# A minibinder for an Acinetobacter gamma-butyrobetaine hydroxylase-like N-terminal domain-containing protein

Target sequence: MQAVKPELKVDVQSQAIDFIWPDYQARFSYQRLREICPCAFCRSKRIKNIALTHDQHVFVTELNHQGYGIQICFSDGHDKGIFPWEYLKNIP

Starting binder: GYEDIMKELKEVGERLVKETMKEFHGLTIEEIEKVKKHIENEYAEDILAVYKDELKELSEEEQKKLKKALKEVIKETAEEMAKALKAEAAN

The predicted pose of the binder on its target:
């Protein structure tokens, strides 16, 4: 069984992205996406119990599809986050 | 010290790969291989960047040994997890 890719709707005014699967929908603010970034650097900082420091007003600057997920680049210059579709579907 | 940092990096590397790869259920075998290659190629440097201050206190030889050991743990863990994911994809 292959993962189903969601439809994305970017809401610039609300600074959020809707991820829409046939049977599920999730909405993440830009700030929330930055907080949950699953890249090795961000996960390593969380494992080491270092507080992640980033601007309160980060914006998404790029969305680059990667097949199994999406690369999300942020205004603070952070571009290492590739978000798997299943990660986004299962994160609260 | 060197031995403490080595132990911690190995634990972080193993944990990070396991946590990351658990999120890839539902991928094709080709997609699993792509993710595995990305992890093997990129993860050590990203983890080491978090430990740069600790690494600065070590010799260049010690840093090389840590990096090599971390890459080995990442590769071994990614291979194990990819094998499990491929078995699930085949079912």
């Amino acid at each position: 069984m292959q993962a189903v890719k969601p439809e994305l709707k970017v809401d610039v005014q609300s600074q959020a992205i809707d991820f829409i699967w046939p049977d599920y929908q999730a909405r993440f603010s830009y700030q929330r996406l930055r907080e949950i970034c699953p890249c090795a650097f961000c996960r390593s900082k969380r494992i080491k119990n270092i507080a992640l420091t980033h601007d309160q007003h980060v914006f998404v600057t790029e969305l680059n599809h990667q097949g199994y997920g999406i690369q999300i680049c942020f205004s603070d210059g952070h571009d290492k986050g590739i978000f798997p579709w299943e990660y986004l579907k299962n994160i609260p | 010290g060197y031995e403490d940092i080595m132990k911690e990096l190995k634990e972080v590397g193993e944990r990070l790969v396991k946590e990351t790869m658990k999120e890839f259920h539902g991928l094709t075998i080709e997609e699993i291989e792509k993710v595995k290659k990305h992890i093997e190629n990129e993860y050590a440097e990203d983890i080491l960047a978090v430990y740069k201050d600790e690494l600065k206190e070590l010799s260049e030889e010690e840093q090389k040994k840590l990096k090599k050991a971390l890459k080995e743990v990442i590769k071994e863990t990614a291979e194990e997890m990819a094998k499990a994911l491929k078995a699930e994809a085949a079912n």

Every structure and binding effect described here is a computational prediction, not a measurement.

## 1. T28A

When T28A is applied, binding should persist essentially unchanged. The binder's loop threonine rests against target Q2, and alanine gives up that contact at no apparent cost. The starting sequence remains the working design.

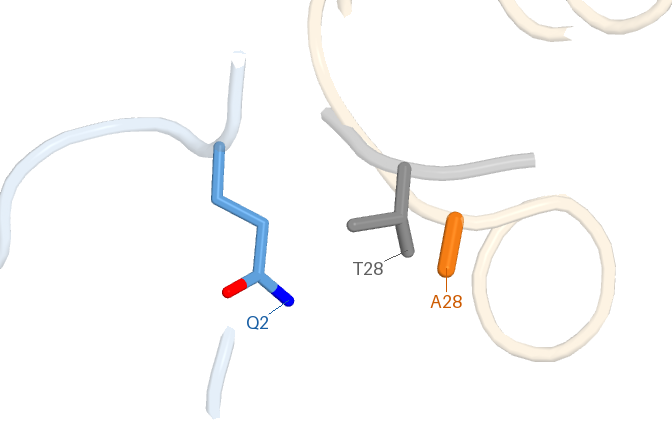
T28A beside target Q2, with the old side chain gray, the new one orange and target residues blue. Dashes in these pictures mark polar contacts in a single prediction; the text follows the consensus of the predictions, so the two can differ.

## 2. L16I

Set against the working design, the L16I variant is predicted to bind more tightly. Leucine in binder helix 1 lies against target A40, R43 and S44; isoleucine keeps these and also reaches target I47. Its branching nearer the backbone may fit this helical surface better. L16I is carried forward.

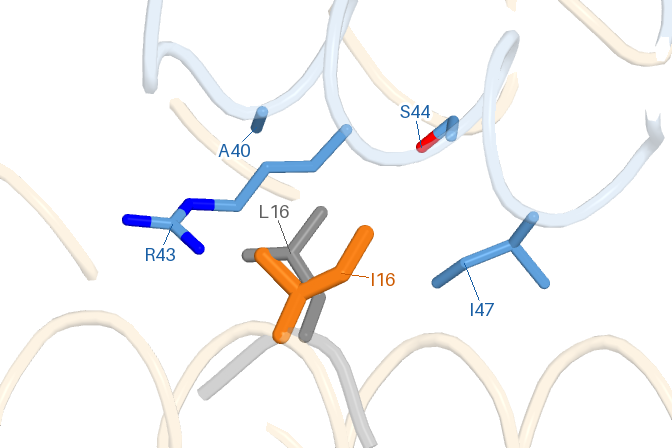
L16I with target A40, R43, S44 and I47.

## 3. E19Y

With E19Y, affinity will probably decrease. The helix 1 glutamate forms a salt bridge with target R43, which tyrosine only grazes, and binder T20 also loses its hydrogen bond to that arginine. An uncharged ring seems a poor replacement in this polar network, and E19 stays.

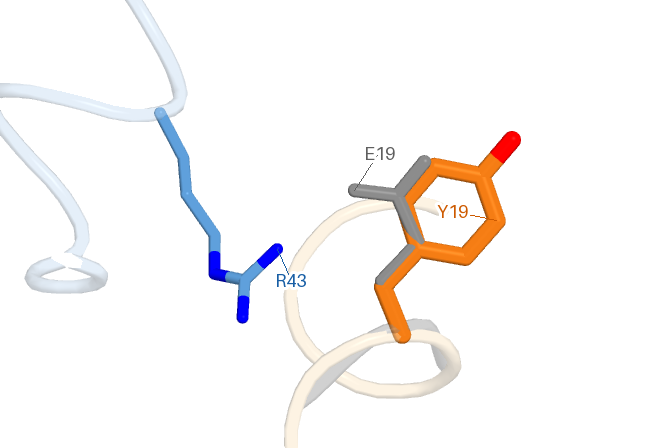
E19Y beside target R43.

## 4. R15K, I16L, V50I, E76D

The complex bearing these substitutions is likely far looser than that of the working design. No reliable binding arrangement emerges, so there are no new contacts to read. Binder R15 and I16 had met target I47, V50 had covered target F41, S44 and K45, and E76 had no stable partner. Each change is conservative, none can be singled out, and all are dropped.

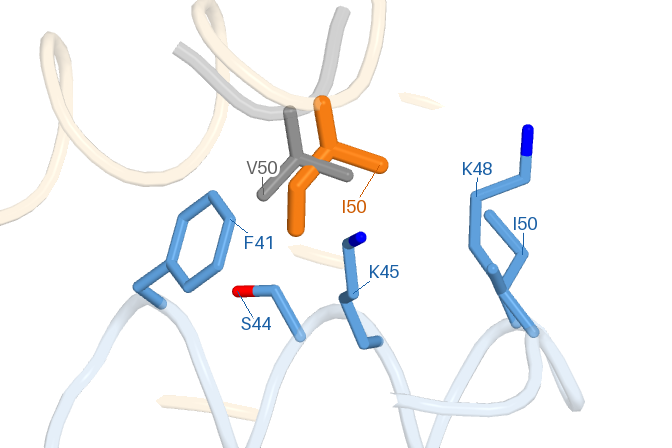
Binder V50I with target F41, S44, K45, K48 and I50.

## 5. G26S

If G26S goes ahead, the variant is expected to match the working design. The loop glycine skims target M1, Q2 and A3, while serine settles against A3 with a hydrogen bond between the backbones. Securing this possibly mobile end of the target seems to add little, so glycine stays.

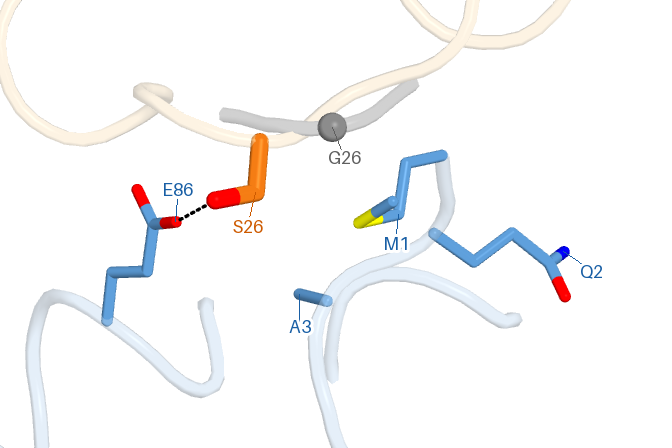
G26S with target M1, Q2, A3 and E86.

## 6. T28Q

Modeling suggests that with T28Q the binder retains its affinity. A glancing contact with target Q2 gives way to one with M1. Elsewhere, binder V50 gains packing against target K48 while binder E23 loses its salt bridge to target R43, changes that may offset each other. T28 is retained.

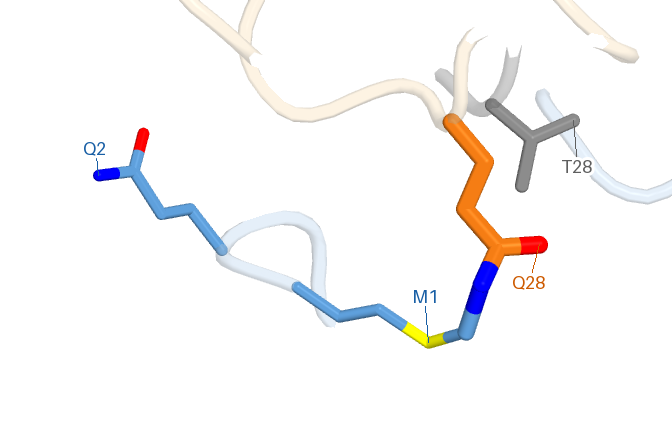
T28Q near target M1 and Q2.

## 7. G1S, R15E, I16L, G26K

When these substitutions are applied, binding should weaken sharply. Binder position 1 stays clear of the target, E15 still meets target I47, and L16 lets go of target S44. In the loop, K26 gains a salt bridge to target E86 and a backbone hydrogen bond to A3. The charge reversal at 15 or the return to leucine could outweigh those gains, but their effects cannot be separated. The set is discarded.

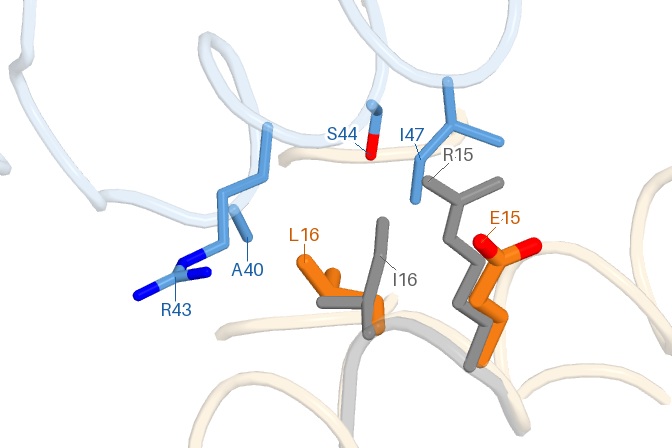
I16L and R15E with target A40, R43, S44 and I47.

## 8. I32A, E45D, D46E, E54D

This variant is predicted to bind more tightly than the working design. All the changes lie in binder helix 2, where positions 32 and 45 make no lasting target contact and D54 preserves the salt bridge to target K48. At 46, glutamate still lies against target A40, F41 and K80, but trades the K80 salt bridge for hydrogen bonding to the A40 and F41 backbone. Binder H38 also gains contact with target I82.

The longer acid plausibly reaches exposed amides at the start of the target helix, though no variant isolates its contribution. All four substitutions are carried forward.

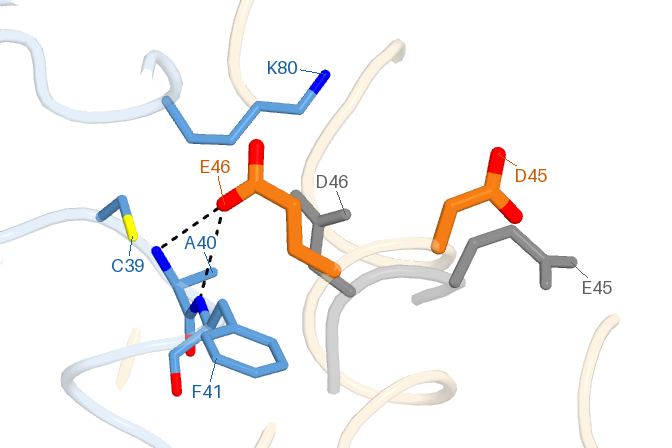
D46E and E45D with target C39, A40, F41 and K80.

## 9. A49S

With A49S, affinity will probably stay put. The helix 2 alanine sits against target F41, and the more polar serine only brushes the ring. This contact appears to be a minor one, and alanine stays.

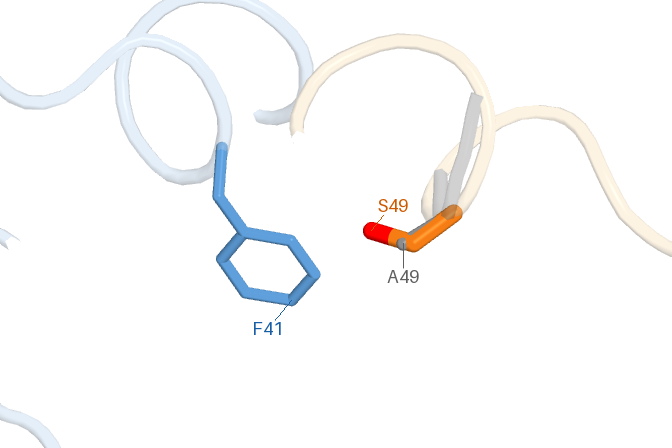
A49S beside target F41.

## 10. E23K, E31L, Y43F, V50Q

The complex with these substitutions is likely much looser, and the binder has no dependable modeled position. The changes remove the acids that paired binder E23 with target R43 and binder E31 with target K5, strip the hydroxyl from binder Y43 beside target A40, and put a polar amide against target F41. Charge repulsion and poorer nonpolar packing are both plausible causes. None of the changes is kept.

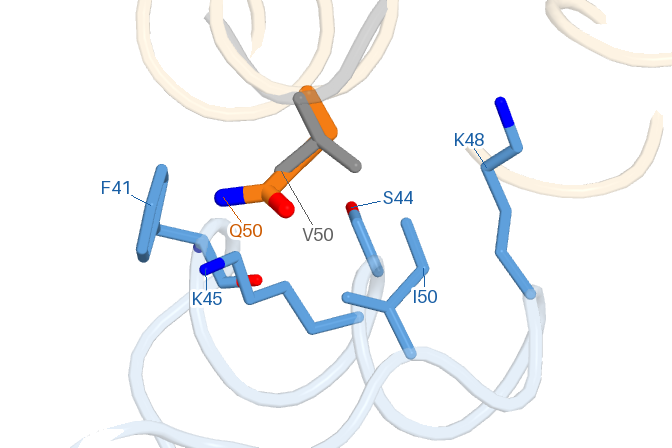
Binder V50Q, laid onto the earlier design's pose, with target F41, S44, K45, K48 and I50.

## 11. E46R

If E46R goes ahead, the working design is expected to remain by far the better binder. The variant finds no convincing placement. Arginine cannot accept hydrogen bonds from the target A40 and F41 backbone as glutamate presumably does, and it would bring bulk and positive charge next to target K80. This lone substitution marks 46 as a sensitive position, and glutamate stays.

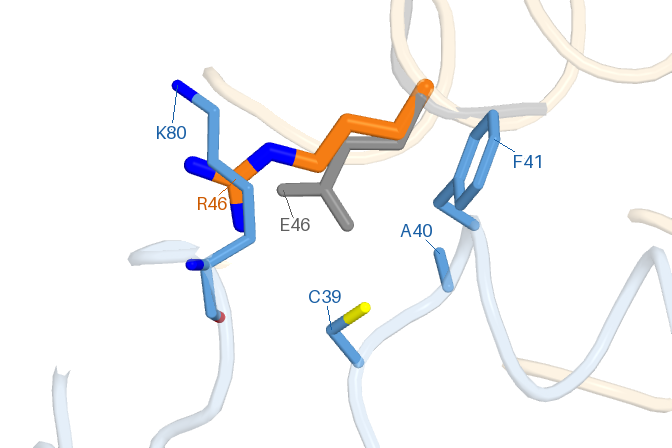
E46R, laid onto the earlier design's pose, with target C39, A40, F41 and K80.

## 12. R15L, E19Y, T28Y, Y51A

Modeling suggests that with these substitutions the binder loses much of its affinity, and its position becomes uncertain. E19Y, already unfavorable alone, removes a salt bridge to target R43. The others alter the side chains that met target I47, Q2 and K48, respectively, and may compound the damage. The working design is unchanged.

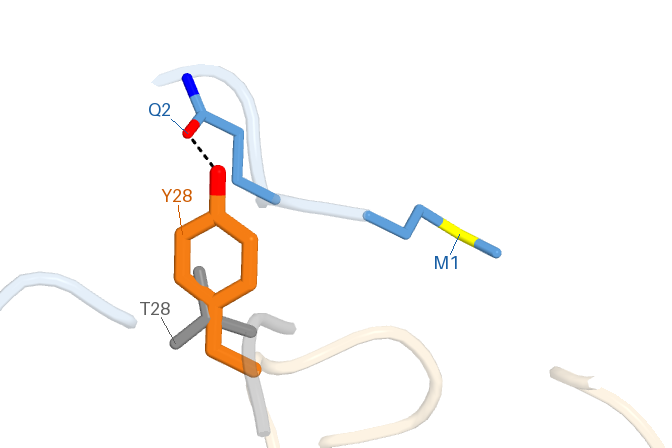
T28Y near target M1 and Q2.

## 13. E8Y

When E8Y is applied, binding should hold about steady. The helix 1 glutamate only just reaches target K48, and tyrosine is equally marginal against target I47. The position seems too peripheral for a ring to help, so E8 remains.

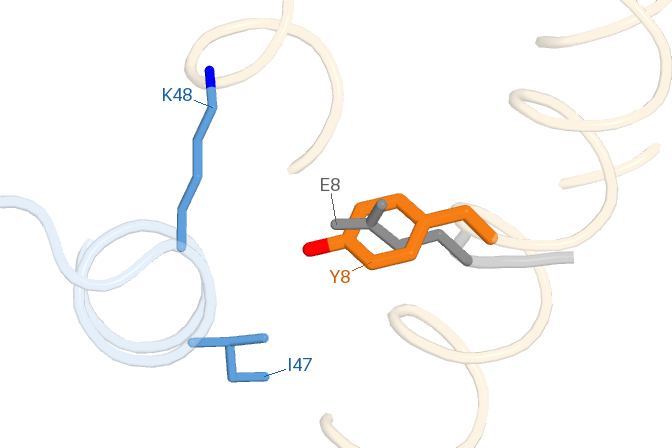
E8Y near target I47 and K48.

## 14. I16L, Y43F, E46D, V50I

Compared with the working design, this variant is predicted to bind far more weakly. Binder L16, F43 and I50 keep their predecessors' partners, while D46 swaps hydrogen bonding to the target backbone for the K80 salt bridge. Binder G26 also loses its backbone bond to target A3, and binder K34 leaves target Y68.

Undoing earlier changes at 16 and 46 may contribute, but the contacts do not fully explain so large a drop. Leucine reaches target I47 here too, so that contact alone is unlikely to account for isoleucine's advantage. The set is dropped.

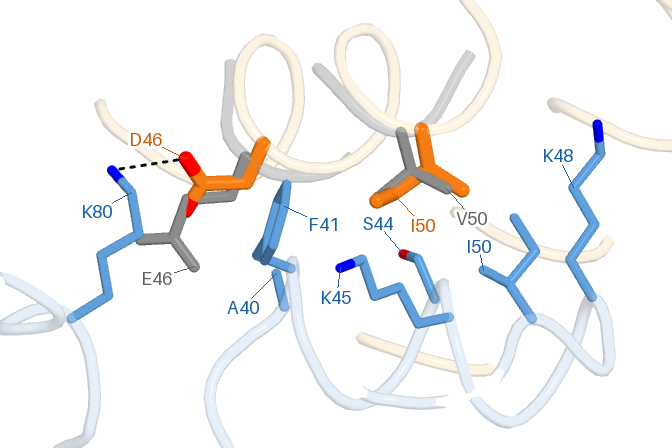
Binder V50I and E46D with target A40, F41, S44, K45, K48, I50 and K80.

## 15. F24Y

With F24Y, affinity will probably increase. Both rings pack from the binder loop against target Y68 and P84, where aromatic and proline rings offer a natural stacking surface. The hydroxyl may suit a partly exposed edge, but the unchanged contacts do not reveal the reason. F24Y joins the working design.

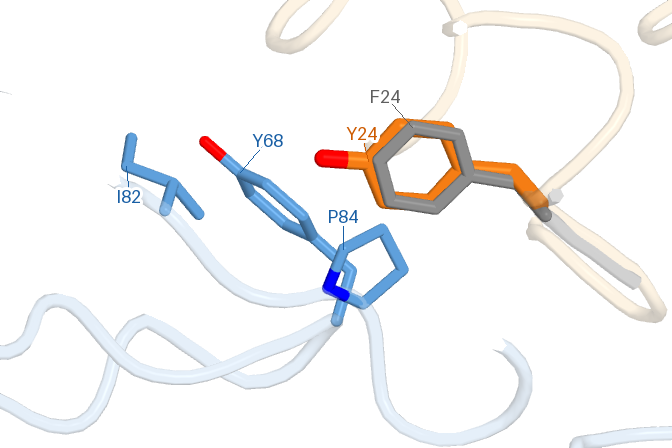
F24Y with target Y68, I82 and P84.

## 16. I16H

The complex bearing I16H is likely looser. Histidine keeps contact with target A40, R43 and I47 and hydrogen bonds to both the side chain and backbone of S44, but binder V12 loses its hold on target I47. The new bonds apparently do not repay burying a polar ring in place of a snug aliphatic group. Isoleucine stays.

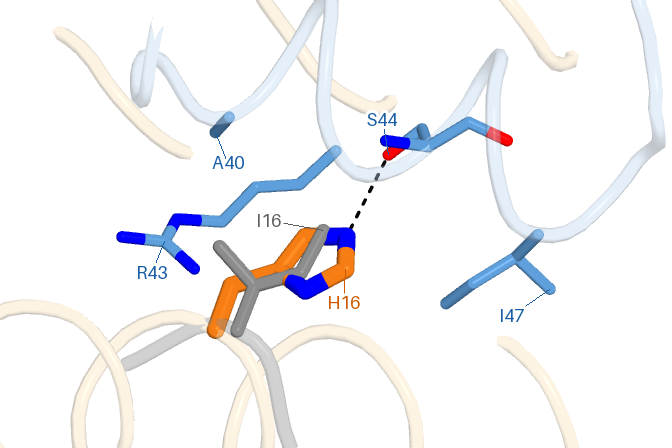
I16H with target A40, R43, S44 and I47.

## 17. K67E

If K67E goes ahead, the variant should bind about as well as the working design. Neither side chain in binder helix 3 engages the target, which probably explains why a charge reversal is tolerated. K67 is retained.

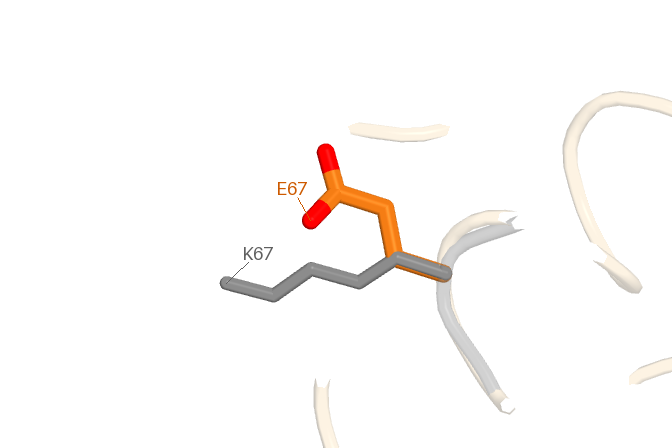
K67E, with no target residue close enough to be drawn.

## 18. K37H

Modeling suggests that K37H leaves affinity much as it was. Although helix 2 supplies much of the binding surface, neither lysine nor histidine at this position makes a stable target contact. The substitution is not adopted.

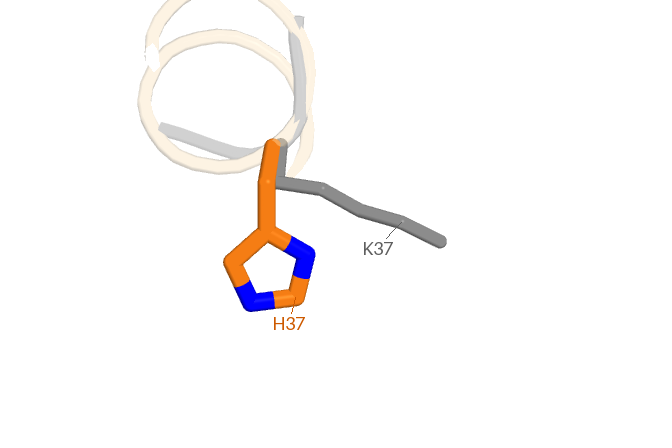
K37H, with no target residue near enough to be shown.

## 19. I16Q, T28P, E46N, Y51W

When these substitutions are applied, binding should weaken greatly, and no trustworthy complex emerges. Glutamine makes binder position 16 polar, and asparagine shortens and neutralizes the acid that bonded to the target backbone. Proline constrains the loop near target Q2, and tryptophan adds bulk beside target K48. Earlier results cast suspicion on 16 and 46, without establishing the cause. The set is discarded.

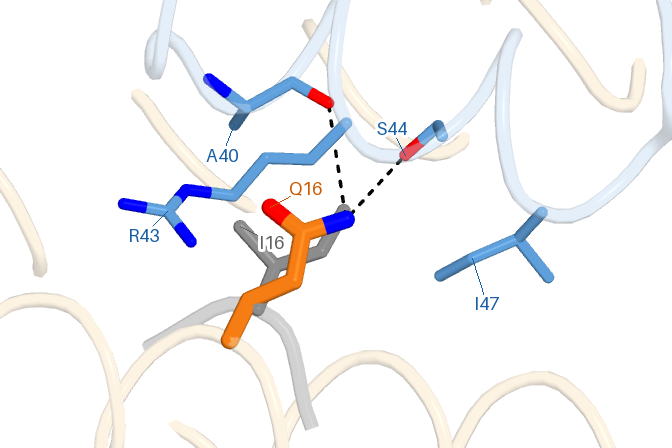
I16Q with target A40, R43, S44 and I47.

## The final design

The best design comes from variant 15 and carries L16I, F24Y, I32A, E45D, D46E and E54D. It is predicted to bind far better than the start, with a confidently modeled interface.

Final binder: GYEDIMKELKEVGERIVKETMKEYHGLTIEEAEKVKKHIENEYADEILAVYKDDLKELSEEEQKKLKKALKEVIKETAEEMAKALKAEAAN

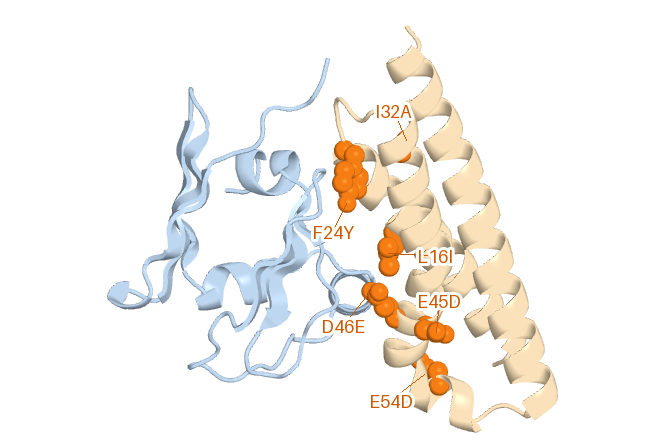
The final complex, with the target pale blue, the binder pale orange and side chains that differ from the start shown as orange spheres.

## What this target wants

The predictions favor a binder that covers the target helix from A40 to K48 with nonpolar side chains and meets the nearby basic residues with acids. Binder position 16 does best with isoleucine against target A40, R43, S44 and I47. At binder 46, the favored design has a glutamate reaching the target A40 and F41 backbone. Binder E19, T20 and E23 surround target R43, and an acid at binder 54 pairs with target K48.

On the neighboring patch, tyrosine is favored at binder 24, against target Y68 and P84. Binder Y43, V50 and Y51 add packing along the target helix, though they were changed only in combinations, so their individual requirements remain uncertain. Binder positions 8, 26, 28, 37, 49 and 67 tolerate the single substitutions tried, without predicted benefit.

The predictions argue against arginine at binder 46, histidine at 16 and tyrosine in place of the acid at 19. They also counsel caution with several simultaneous interface changes, even conservative ones, and with assuming that an added hydrogen bond or salt bridge means a better binder.